The target is a Barstar family protein from an Erysipelotrichia bacterium, and the binder is a nanobody (VHH) whose residues are numbered sequentially along the chain shown.

Target sequence: MNIYILNGKMFTTKKEAYSYLKRILPLPTYFSNNLDSLYDCLVDYLQNATIILINQKDLLDNLNDYGKNIIDVFEDVTKNVENFTFIKQ
Starting binder, the first baseline: QVQLVQSGGGLVQAGGSLRLSCAASVRIPDNVQMGWYRQAPGKQRELVADIFNEDIIVYADSGKGRFTISRDNAKNTVYLQMNRLKPEDTAVYYCHAVFDGEGPILAWGQGTQVTVSS

A model of the two together, with the target as the first chain:
């Protein structure tokens, strides 16, 4: 079981968000820095994982609708991957 | 600027224990994420342990059951207690913290060498 803390304060821009995600999560080098690629890579590479998002308000404040879309990707992965857990704080 | 100063590393025999310390130059609120990464020669930096508060604490599988992260807010310090050390635990250990406010959001300590001899 792999557990990751994602800190919403690090999601300052779209560019920084994807840079941060690549640093924390085991995403492949072909990850394309967009929502569709994020979904596909999470499904393919983060099986049997728990993601804890702390400071989600900062993520939403910084990225607005795009931040909500990022959160929705993680939530959608939980619906399609049995051993993937996403917890928001 | 926030500075993280590490101490407590060194050479120890397999089966031994070490306690790593990381002191911040400023007060650490309860809601600051702090933790420990390590990097062995030729390997990628990897998470060891991370703490957001007393309810959210995570450990990498490699040290689970042997390592304990804790905070002493009165001393602005985070600790990593490492027990039953193995040669595979040999690495440079880095503390980190994610701060709120002005200046750098992410701070790293200078690194401390832990060497476990067989």
């Amino acid at each position: 079981m792999n557990i990751y803390i994602l800190n919403g304060k690090m999601f300052t821009t779209k560019k920084e968000a994807y840079s941060y995600l690549k640093r924390i999560l085991p995403l492949p080098t072909y990850f394309s820095n967009n929502l569709d690629s994020l979904y596909d890579c999470l499904v393919d590479y983060l099986q049997n994982a728990t993601i804890i998002l702390i400071n989600q308000k900062d993520l939403l404040d910084n990225l607005n609708d795009y931040g909500k879309n990022i959160i929705d990707v993680f939530e959608d992965v939980t619906k399609n991957v049995e051993n993937f857990t996403f917890i928001k704080q | 600027q926030v500075q993280l100063v590490q101490s407590g590393g060194g050479l120890v025999q397999a089966g031994g224990s070490l306690r790593l310390s990381c002191a911040a130059s400023v007060r650490i609120p309860d809601n600051v994420q702090m933790g420990w990464y390590r990097q062995a020669p030729g390997k990628q930096r990897e998470l060891v342990a991370d703490i957001f508060n007393e309810d959210i604490i995570v450990y990498a599988d490699s040290g689970k059951g042997r390592f304990t992260i804790s905070r002493d807010n009165a001393k602005n310090t985070v600790y990593l207690q490492m027990n039953r050390l193995k040669p595979e635990d040999t690495a440079v250990y880095y503390c980190h913290a994610v701060f709120d406010g002005e200046g750098p959001i992410l701070a790293w300590g200078q690194g401390t060498q832990v060497t476990v001899s067989s």

Every structure and every ranking here is computed; none has been measured.

The first step is the mutation D50W in the binder's CDR2. In the baseline, D50 packs against I5, an isoleucine on one of the target's strands. The variant ranks worse, so D50 stays. The prediction gives no reliable placement for W50, which means its new contacts can't be read. A likely reason is size: tryptophan is far bulkier than aspartate and may not fit in the space beside I5.

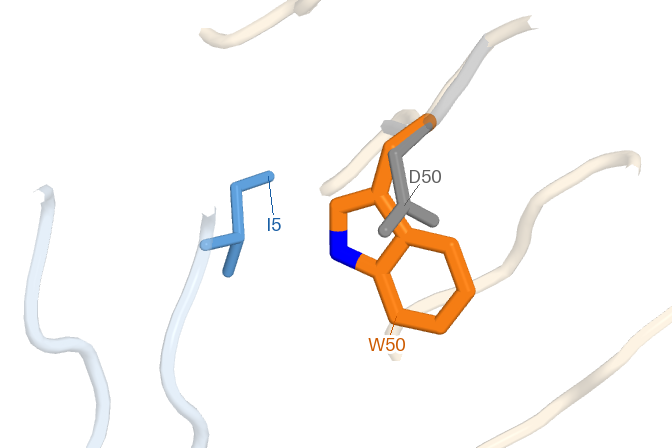
Close-up of D50W laid onto the earlier design's pose, with the old side chain in gray, the new one in orange and the target's I5 in blue. Only one of the repeated predictions is pictured each time, with dashes for its possible hydrogen bonds; the discussion ignores those that don't recur across predictions.

The next step makes two mutations at once, I56L in CDR2 and L106E in CDR3. I56 packs on the target's I52 and Q89, while L106 rests on M10, a methionine on a target helix. The pair ranks better and becomes the new baseline. L56 now packs on I5, and E106 forms a salt bridge with the target's R23. Nearby, the binder's Y37 gains a contact with R23 and F52 one with I5, while Q33 loses I54, D50 loses I5 and V98 loses N7. The new pairing of opposite charges at R23 probably helps, but the two mutations arrive together and their shares can't be separated.

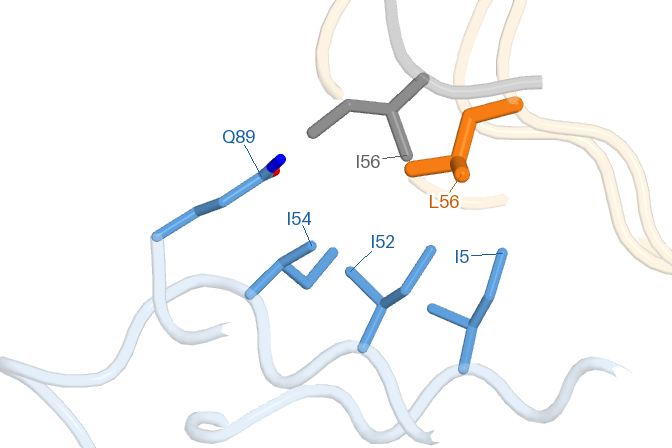
Close-up of I56L in CDR2, with the target's I5, I52, I54 and Q89.

N31D follows, in CDR1. N31 has no steady contact with the target. This mutation ranks better and is carried forward. D31 makes no steady contact either. Elsewhere, E106 now also packs on M10, and D100 comes close to the target's D58, a pairing of like charges that should be mildly unfavorable. The contacts at position 31 don't explain the gain.

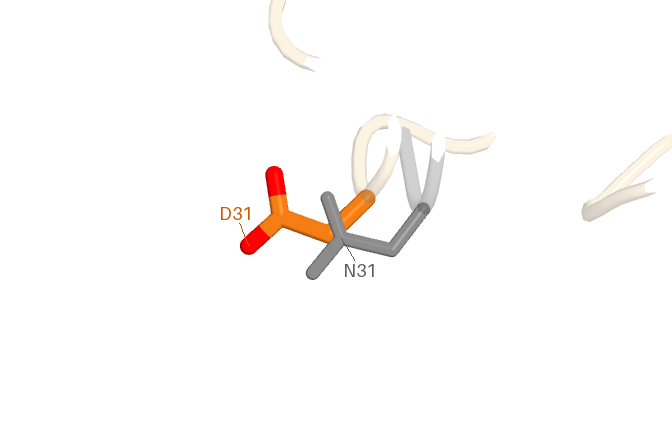
Close-up of N31D in CDR1, where no target residue is close enough to be drawn.

Two CDR3 mutations come next, D100G and E106Q. In the baseline, D100 packs on the target's K9 and forms a salt bridge with it, though it also sits near the like-charged D58. E106 packs on M10 and holds its salt bridge with R23. The double mutant ranks far worse, and the baseline stands. Neither new residue is placed with any confidence. Both mutations remove a negative charge that faces a positive one on the target, which plausibly accounts for the drop, though not for how it divides between them.

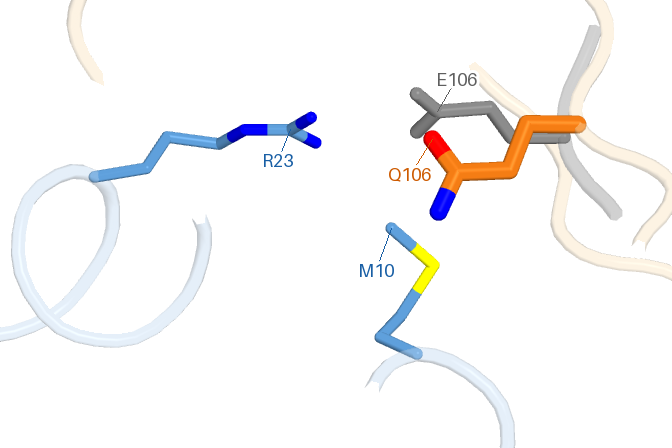
Close-up of E106Q laid onto the earlier design's pose, with the target's M10 and R23.

This step changes two CDR2 residues, F52T and L56K. F52 packs on the target's I54, and L56 on I5 and I52, so both lie against the greasy face of the target's strands. Far worse is the ranking here, and both mutations are dropped. The model settles on no dependable pose. Threonine is smaller and more polar than phenylalanine, and lysine brings a charge to a patch of isoleucines; either could hurt, and the pair doesn't say which does.

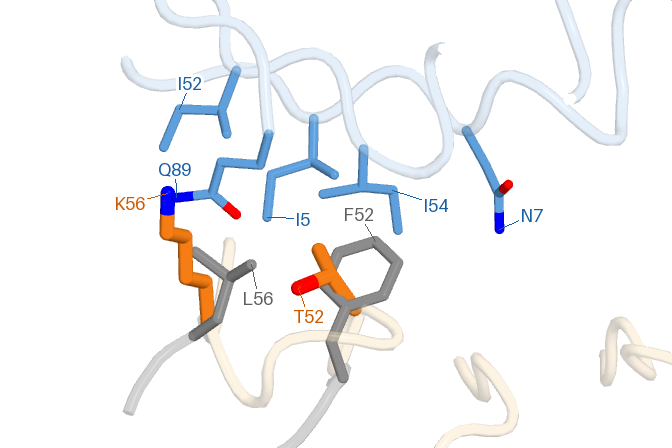
Close-up of L56K and F52T laid onto the earlier design's pose, with the target's I5, N7, I52, I54 and Q89.

Now F52 is changed alone, to lysine: F52K. The old residue is the same phenylalanine packed on I54. The variant ranks far worse and isn't kept. No trustworthy position emerges for K52. Since this is a single mutation, the loss belongs to position 52 itself, probably because a charged, flexible chain is a poor substitute for an aromatic ring against isoleucine.

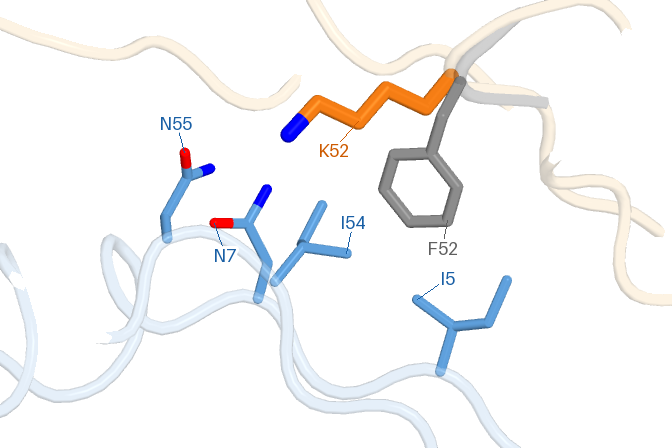
Close-up of F52K laid onto the earlier design's pose, with the target's I5, N7, I54 and N55.

L56M in CDR2 and V98D in CDR3 are tried together. L56 packs on I5 and I52; V98 packs on K9 and M10 of the target's helix. Again the result ranks far worse, leaving the baseline unchanged. Neither new side chain can be located reliably. Methionine is still hydrophobic, so the more suspicious change is aspartate, which puts a charge where valine met M10. That remains a guess, because neither mutation is tested alone here.

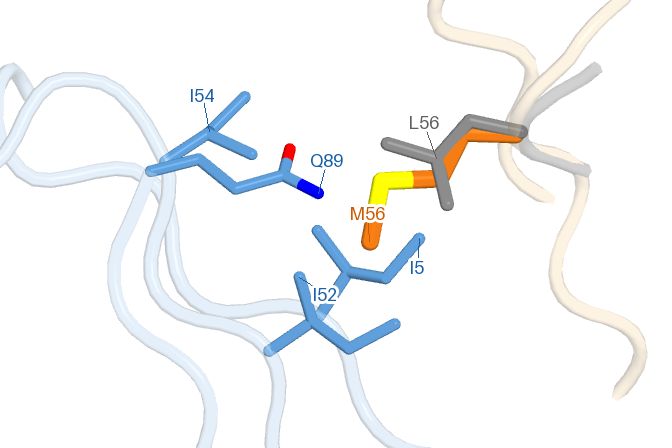
Close-up of L56M laid onto the earlier design's pose, with the target's I5, I52, I54 and Q89.

The following step pairs L56P in CDR2 with F99Y in CDR3. L56 has its contacts with I5 and I52, whereas F99 only grazes K9. The pair is rejected, as it ranks far worse. The binder shifts on the target, and neither P56 nor Y99 keeps a steady contact. D31 gains a salt bridge with K9, but Y37 loses R23 and V98 loses K9; D100 also moves away from D58. Proline is smaller than leucine and stiffens the backbone, so it may be the more disruptive of the two, though the data don't isolate it.

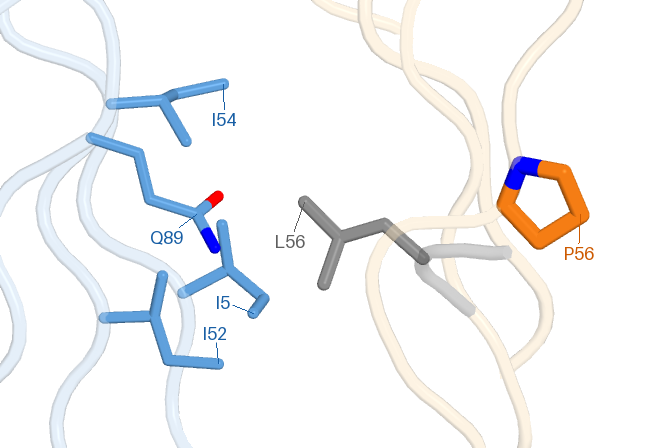
Close-up of L56P in CDR2, with the target's I5, I52, I54 and Q89.

V98E and D100Y, both in CDR3, are made together. V98 packs on K9 and M10, and D100 has its salt bridge with K9 as well as the nearby like charge of D58. With both changed, the design ranks far worse and is set aside. The new residues have no confident placement. The mutations put a charge where a small hydrophobic residue sat and remove the charge that paired with K9, and either change could be costly.

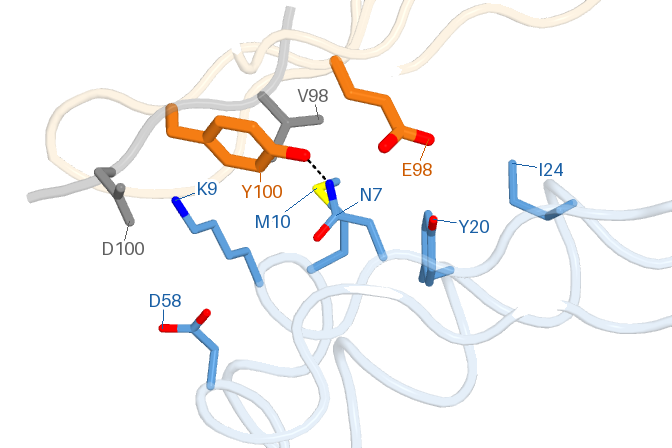
Close-up of V98E and D100Y in CDR3, with the target's N7, K9, M10, Y20, I24 and D58.

The next pair is F52H in CDR2 and D100R in CDR3. F52 packs on I54, while D100 is bonded to K9 through opposite charges and lies near D58. This one also ranks far worse, so nothing carries over. No clear pose comes out for either residue. Arginine at 100 would face K9 with the same charge, a likely source of repulsion, but histidine's smaller, more polar ring may contribute too.

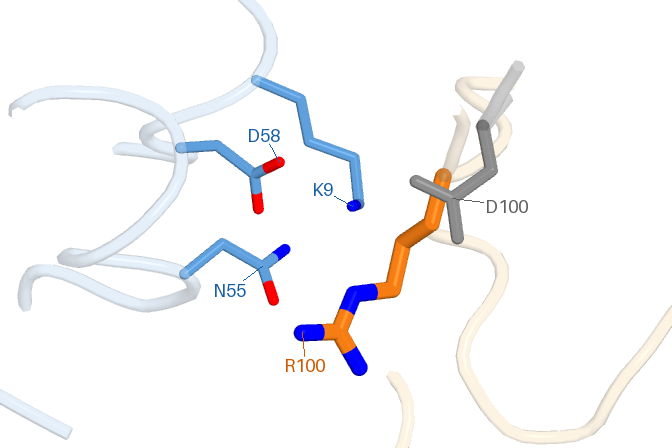
Close-up of D100R laid onto the earlier design's pose, with the target's K9, N55 and D58.

G101L changes a CDR3 glycine that has no steady contact with the target. The variant ranks better and is the new baseline. L101 makes no steady contact itself, yet the whole pose shifts. Q33 now packs on I54, the R45 side chain hydrogen-bonds to the backbone of R23, and L47 packs on I3. In exchange, Y37 loses R23, L56 loses I5 and V98 loses K9. The benefit is therefore probably indirect: leucine is much larger and less flexible than glycine, and it may change how the loop is held.

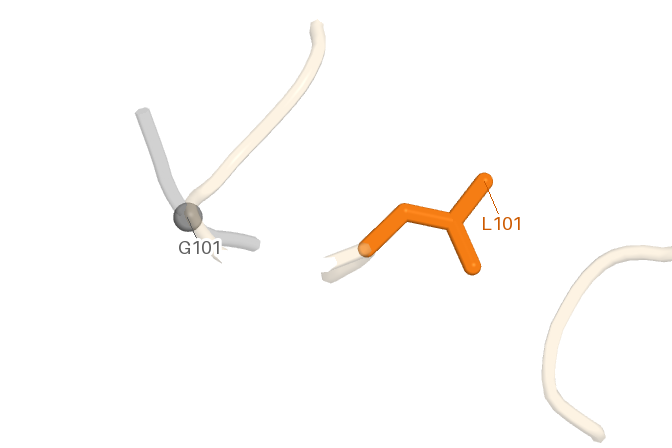
Close-up of G101L in CDR3, with the old binder laid onto the new pose and no target residue close enough to be drawn.

F52G returns to CDR2. In the shifted baseline, F52 packs on I54 and on N55, in the loop beside it. Glycine ranks far worse here, and F52 is retained. The prediction doesn't settle on a position for the variant. Glycine has no side chain with which to cover I54 and N55, which is reason enough to expect a loss.

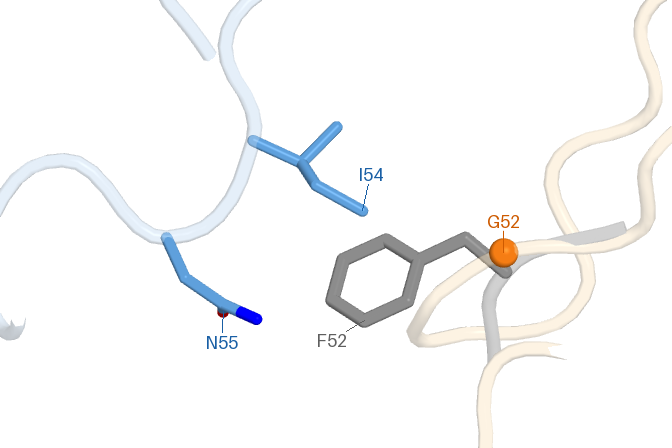
Close-up of F52G laid onto the earlier design's pose, with the target's I54 and N55.

L56S is a single mutation in the same loop. L56 now has only light contact with I54 and Q89. Even so, the serine variant ranks far worse, and the baseline holds. S56 has no steady contact, the pose shifts, and contacts disappear at other positions: F52 from N55, V58 from I3 and V98 from N7. Serine is small and polar, so it probably serves this hydrophobic area poorly.

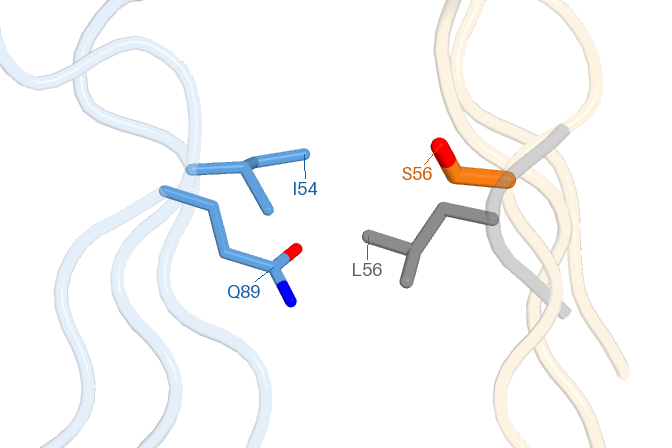
Close-up of L56S in CDR2, with the target's I54 and Q89.

E106Q is now made by itself in CDR3. E106 packs on M10 and Y20 and keeps its salt bridge with R23. The mutation ranks far worse and is discarded. The binder adopts a different pose, in which the Q106 side chain hydrogen-bonds to the backbone of I3 and packs on Y4. Glutamine is nearly the same size as glutamate but uncharged, so the lost charge opposite R23 is the likely cause.

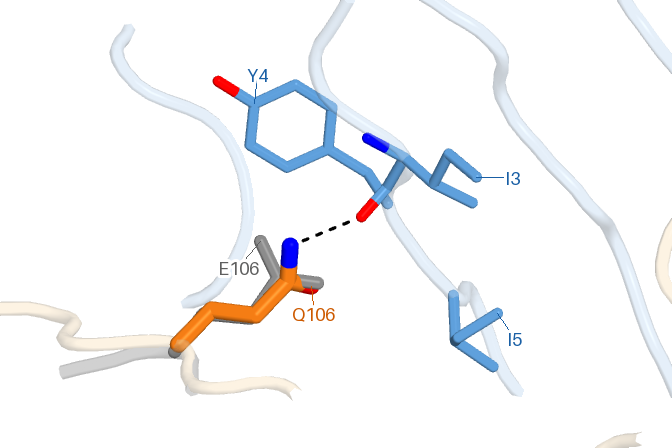
Close-up of E106Q, with the old binder laid onto the new pose and the target's I3, Y4 and I5.

E106A tests the same position with a different residue. The contacts at stake are again M10, Y20 and the salt bridge with R23. Alanine, too, ranks far worse, and E106 remains. Its pose is not predicted with confidence. Alanine lacks both the charge and most of the length of glutamate, which fits with the result for glutamine.

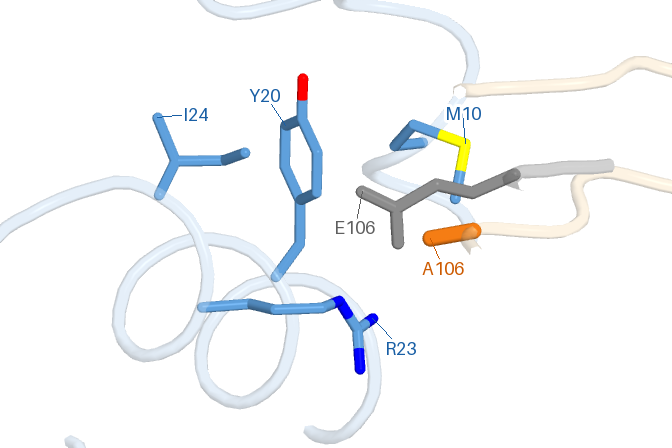
Close-up of E106A in CDR3, with the target's M10, Y20, R23 and I24.

V98L is a modest change in CDR3, from one hydrophobic residue to a slightly larger one. V98 packs on N7 and M10. The leucine variant ranks far worse, so V98 is kept. L98 still packs on N7 and M10; Q44 gains P26, and F52 loses N55. Those small differences don't account for so large a drop. Leucine's extra bulk may be hard to accommodate, but the contacts alone don't show it.

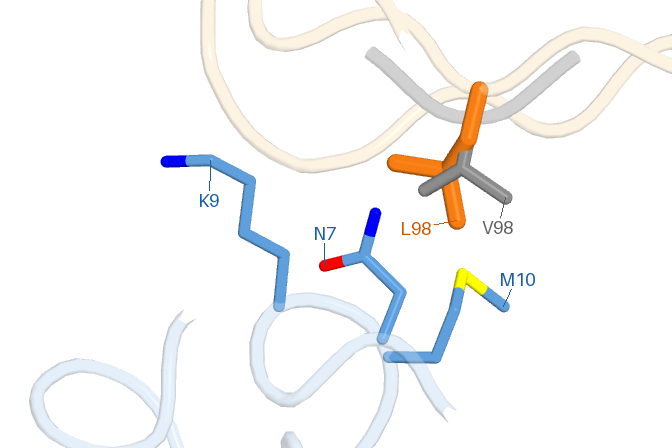
Close-up of V98L in CDR3, with the target's N7, K9 and M10.

D50N in CDR2 and D100G in CDR3 are combined next. D50 packs on I5, and in this baseline D100 only brushes K9. The pair ranks worse and goes no further. N50 still packs on I5, G100 still brushes K9, and the binder's P104 even gains a contact with M10. The contacts offer no explanation. Both mutations remove a negative charge, which may matter near K9, but neither is singled out.

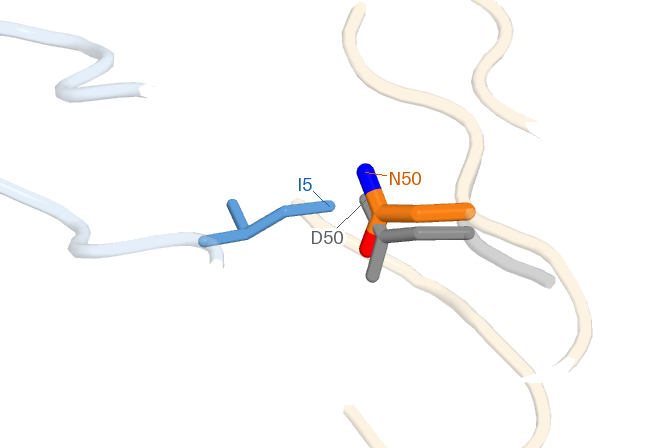
Close-up of D50N in CDR2, with the target's I5.

D31E lengthens the CDR1 side chain and keeps its charge. D31 lightly touches K9. The longer residue ranks far worse, and D31 stays. E31 has no steady contact, and the pose shifts: Y37 regains R23 and L56 regains I5, but Q33 loses I54, R45 loses its hydrogen bond to the backbone of R23, and L47 loses I3. Since the charge is the same, the extra length is the likelier problem.

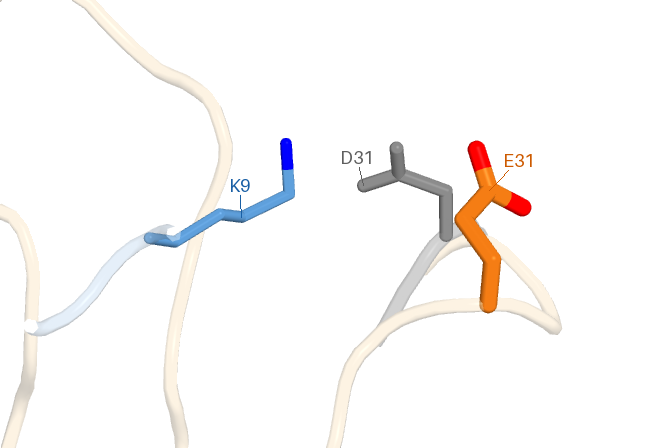
Close-up of D31E in CDR1, with the target's K9.

In this step P29D in CDR1 is made together with F52Y in CDR2. P29 has no steady contact with the target, and F52 packs on I54 and N55. The double mutant ranks better and replaces the baseline. D29 still touches nothing steadily. Y52 keeps its packing on I54 and adds a hydrogen bond to N55. Q33 gains a side-chain hydrogen bond to the backbone of I5, Q44 packs on P26, and L47 moves from I3 and I5 to Y4. Tyrosine keeps the aromatic ring and adds a polar hydroxyl, which suits a site with both I54 and N55, though P29D may also contribute.

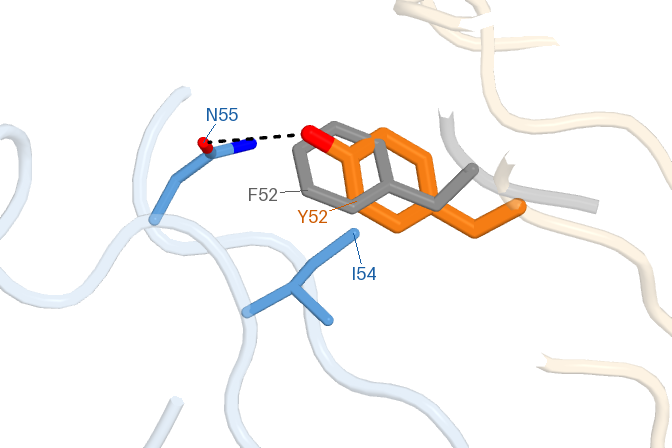
Close-up of F52Y in CDR2, with the target's I54 and N55.

This last baseline is the best design overall, and it ranks far better than the starting binder. It carries P29D, N31D, F52Y, I56L, G101L and L106E.

Final binder: QVQLVQSGGGLVQAGGSLRLSCAASVRIDDDVQMGWYRQAPGKQRELVADIYNEDLIVYADSGKGRFTISRDNAKNTVYLQMNRLKPEDTAVYYCHAVFDLEGPIEAWGQGTQVTVSS

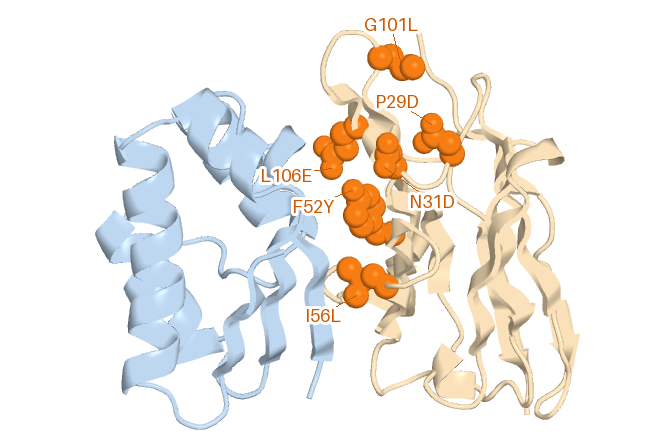
The whole final complex, with the target in pale blue, the binder in pale orange and the side chains that differ from the start as orange spheres.

What the predictions favor for this target is a greasy CDR2 flanked by well-placed negative charges. Position 52 wants a large aromatic side chain over I54, and tyrosine can also reach N55 with a hydrogen bond. Lysine and glycine each fail there alone; threonine and histidine fail only in company. Position 56 favors leucine near I5 and I52. Serine alone does badly, while lysine, methionine and proline are tested only beside other mutations.

Position 106 is the clearest lesson: it wants glutamate facing R23. Neutral glutamine and alanine each rank far worse alone, so both the salt bridge and the charge look worth protecting. At position 100, aspartate pairs with K9, and every replacement tried ranks lower, but always alongside another mutation. Keeping it is prudent rather than proven. Position 98 favors valine against M10; even leucine is poorly tolerated, and the acidic replacements do badly in pairs.

Position 50 is best left as aspartate beside I5, since tryptophan alone ranks worse and asparagine does so in a pair. Positions 31 and 101 show that a residue can matter without a steady contact of its own: aspartate beats both asparagine and the longer glutamate at 31, and leucine beats glycine at 101. The things to avoid are small or charged residues at 52, polar ones at 56, loss of the negative charge at 106, and the assumption that a conservative swap is a safe one.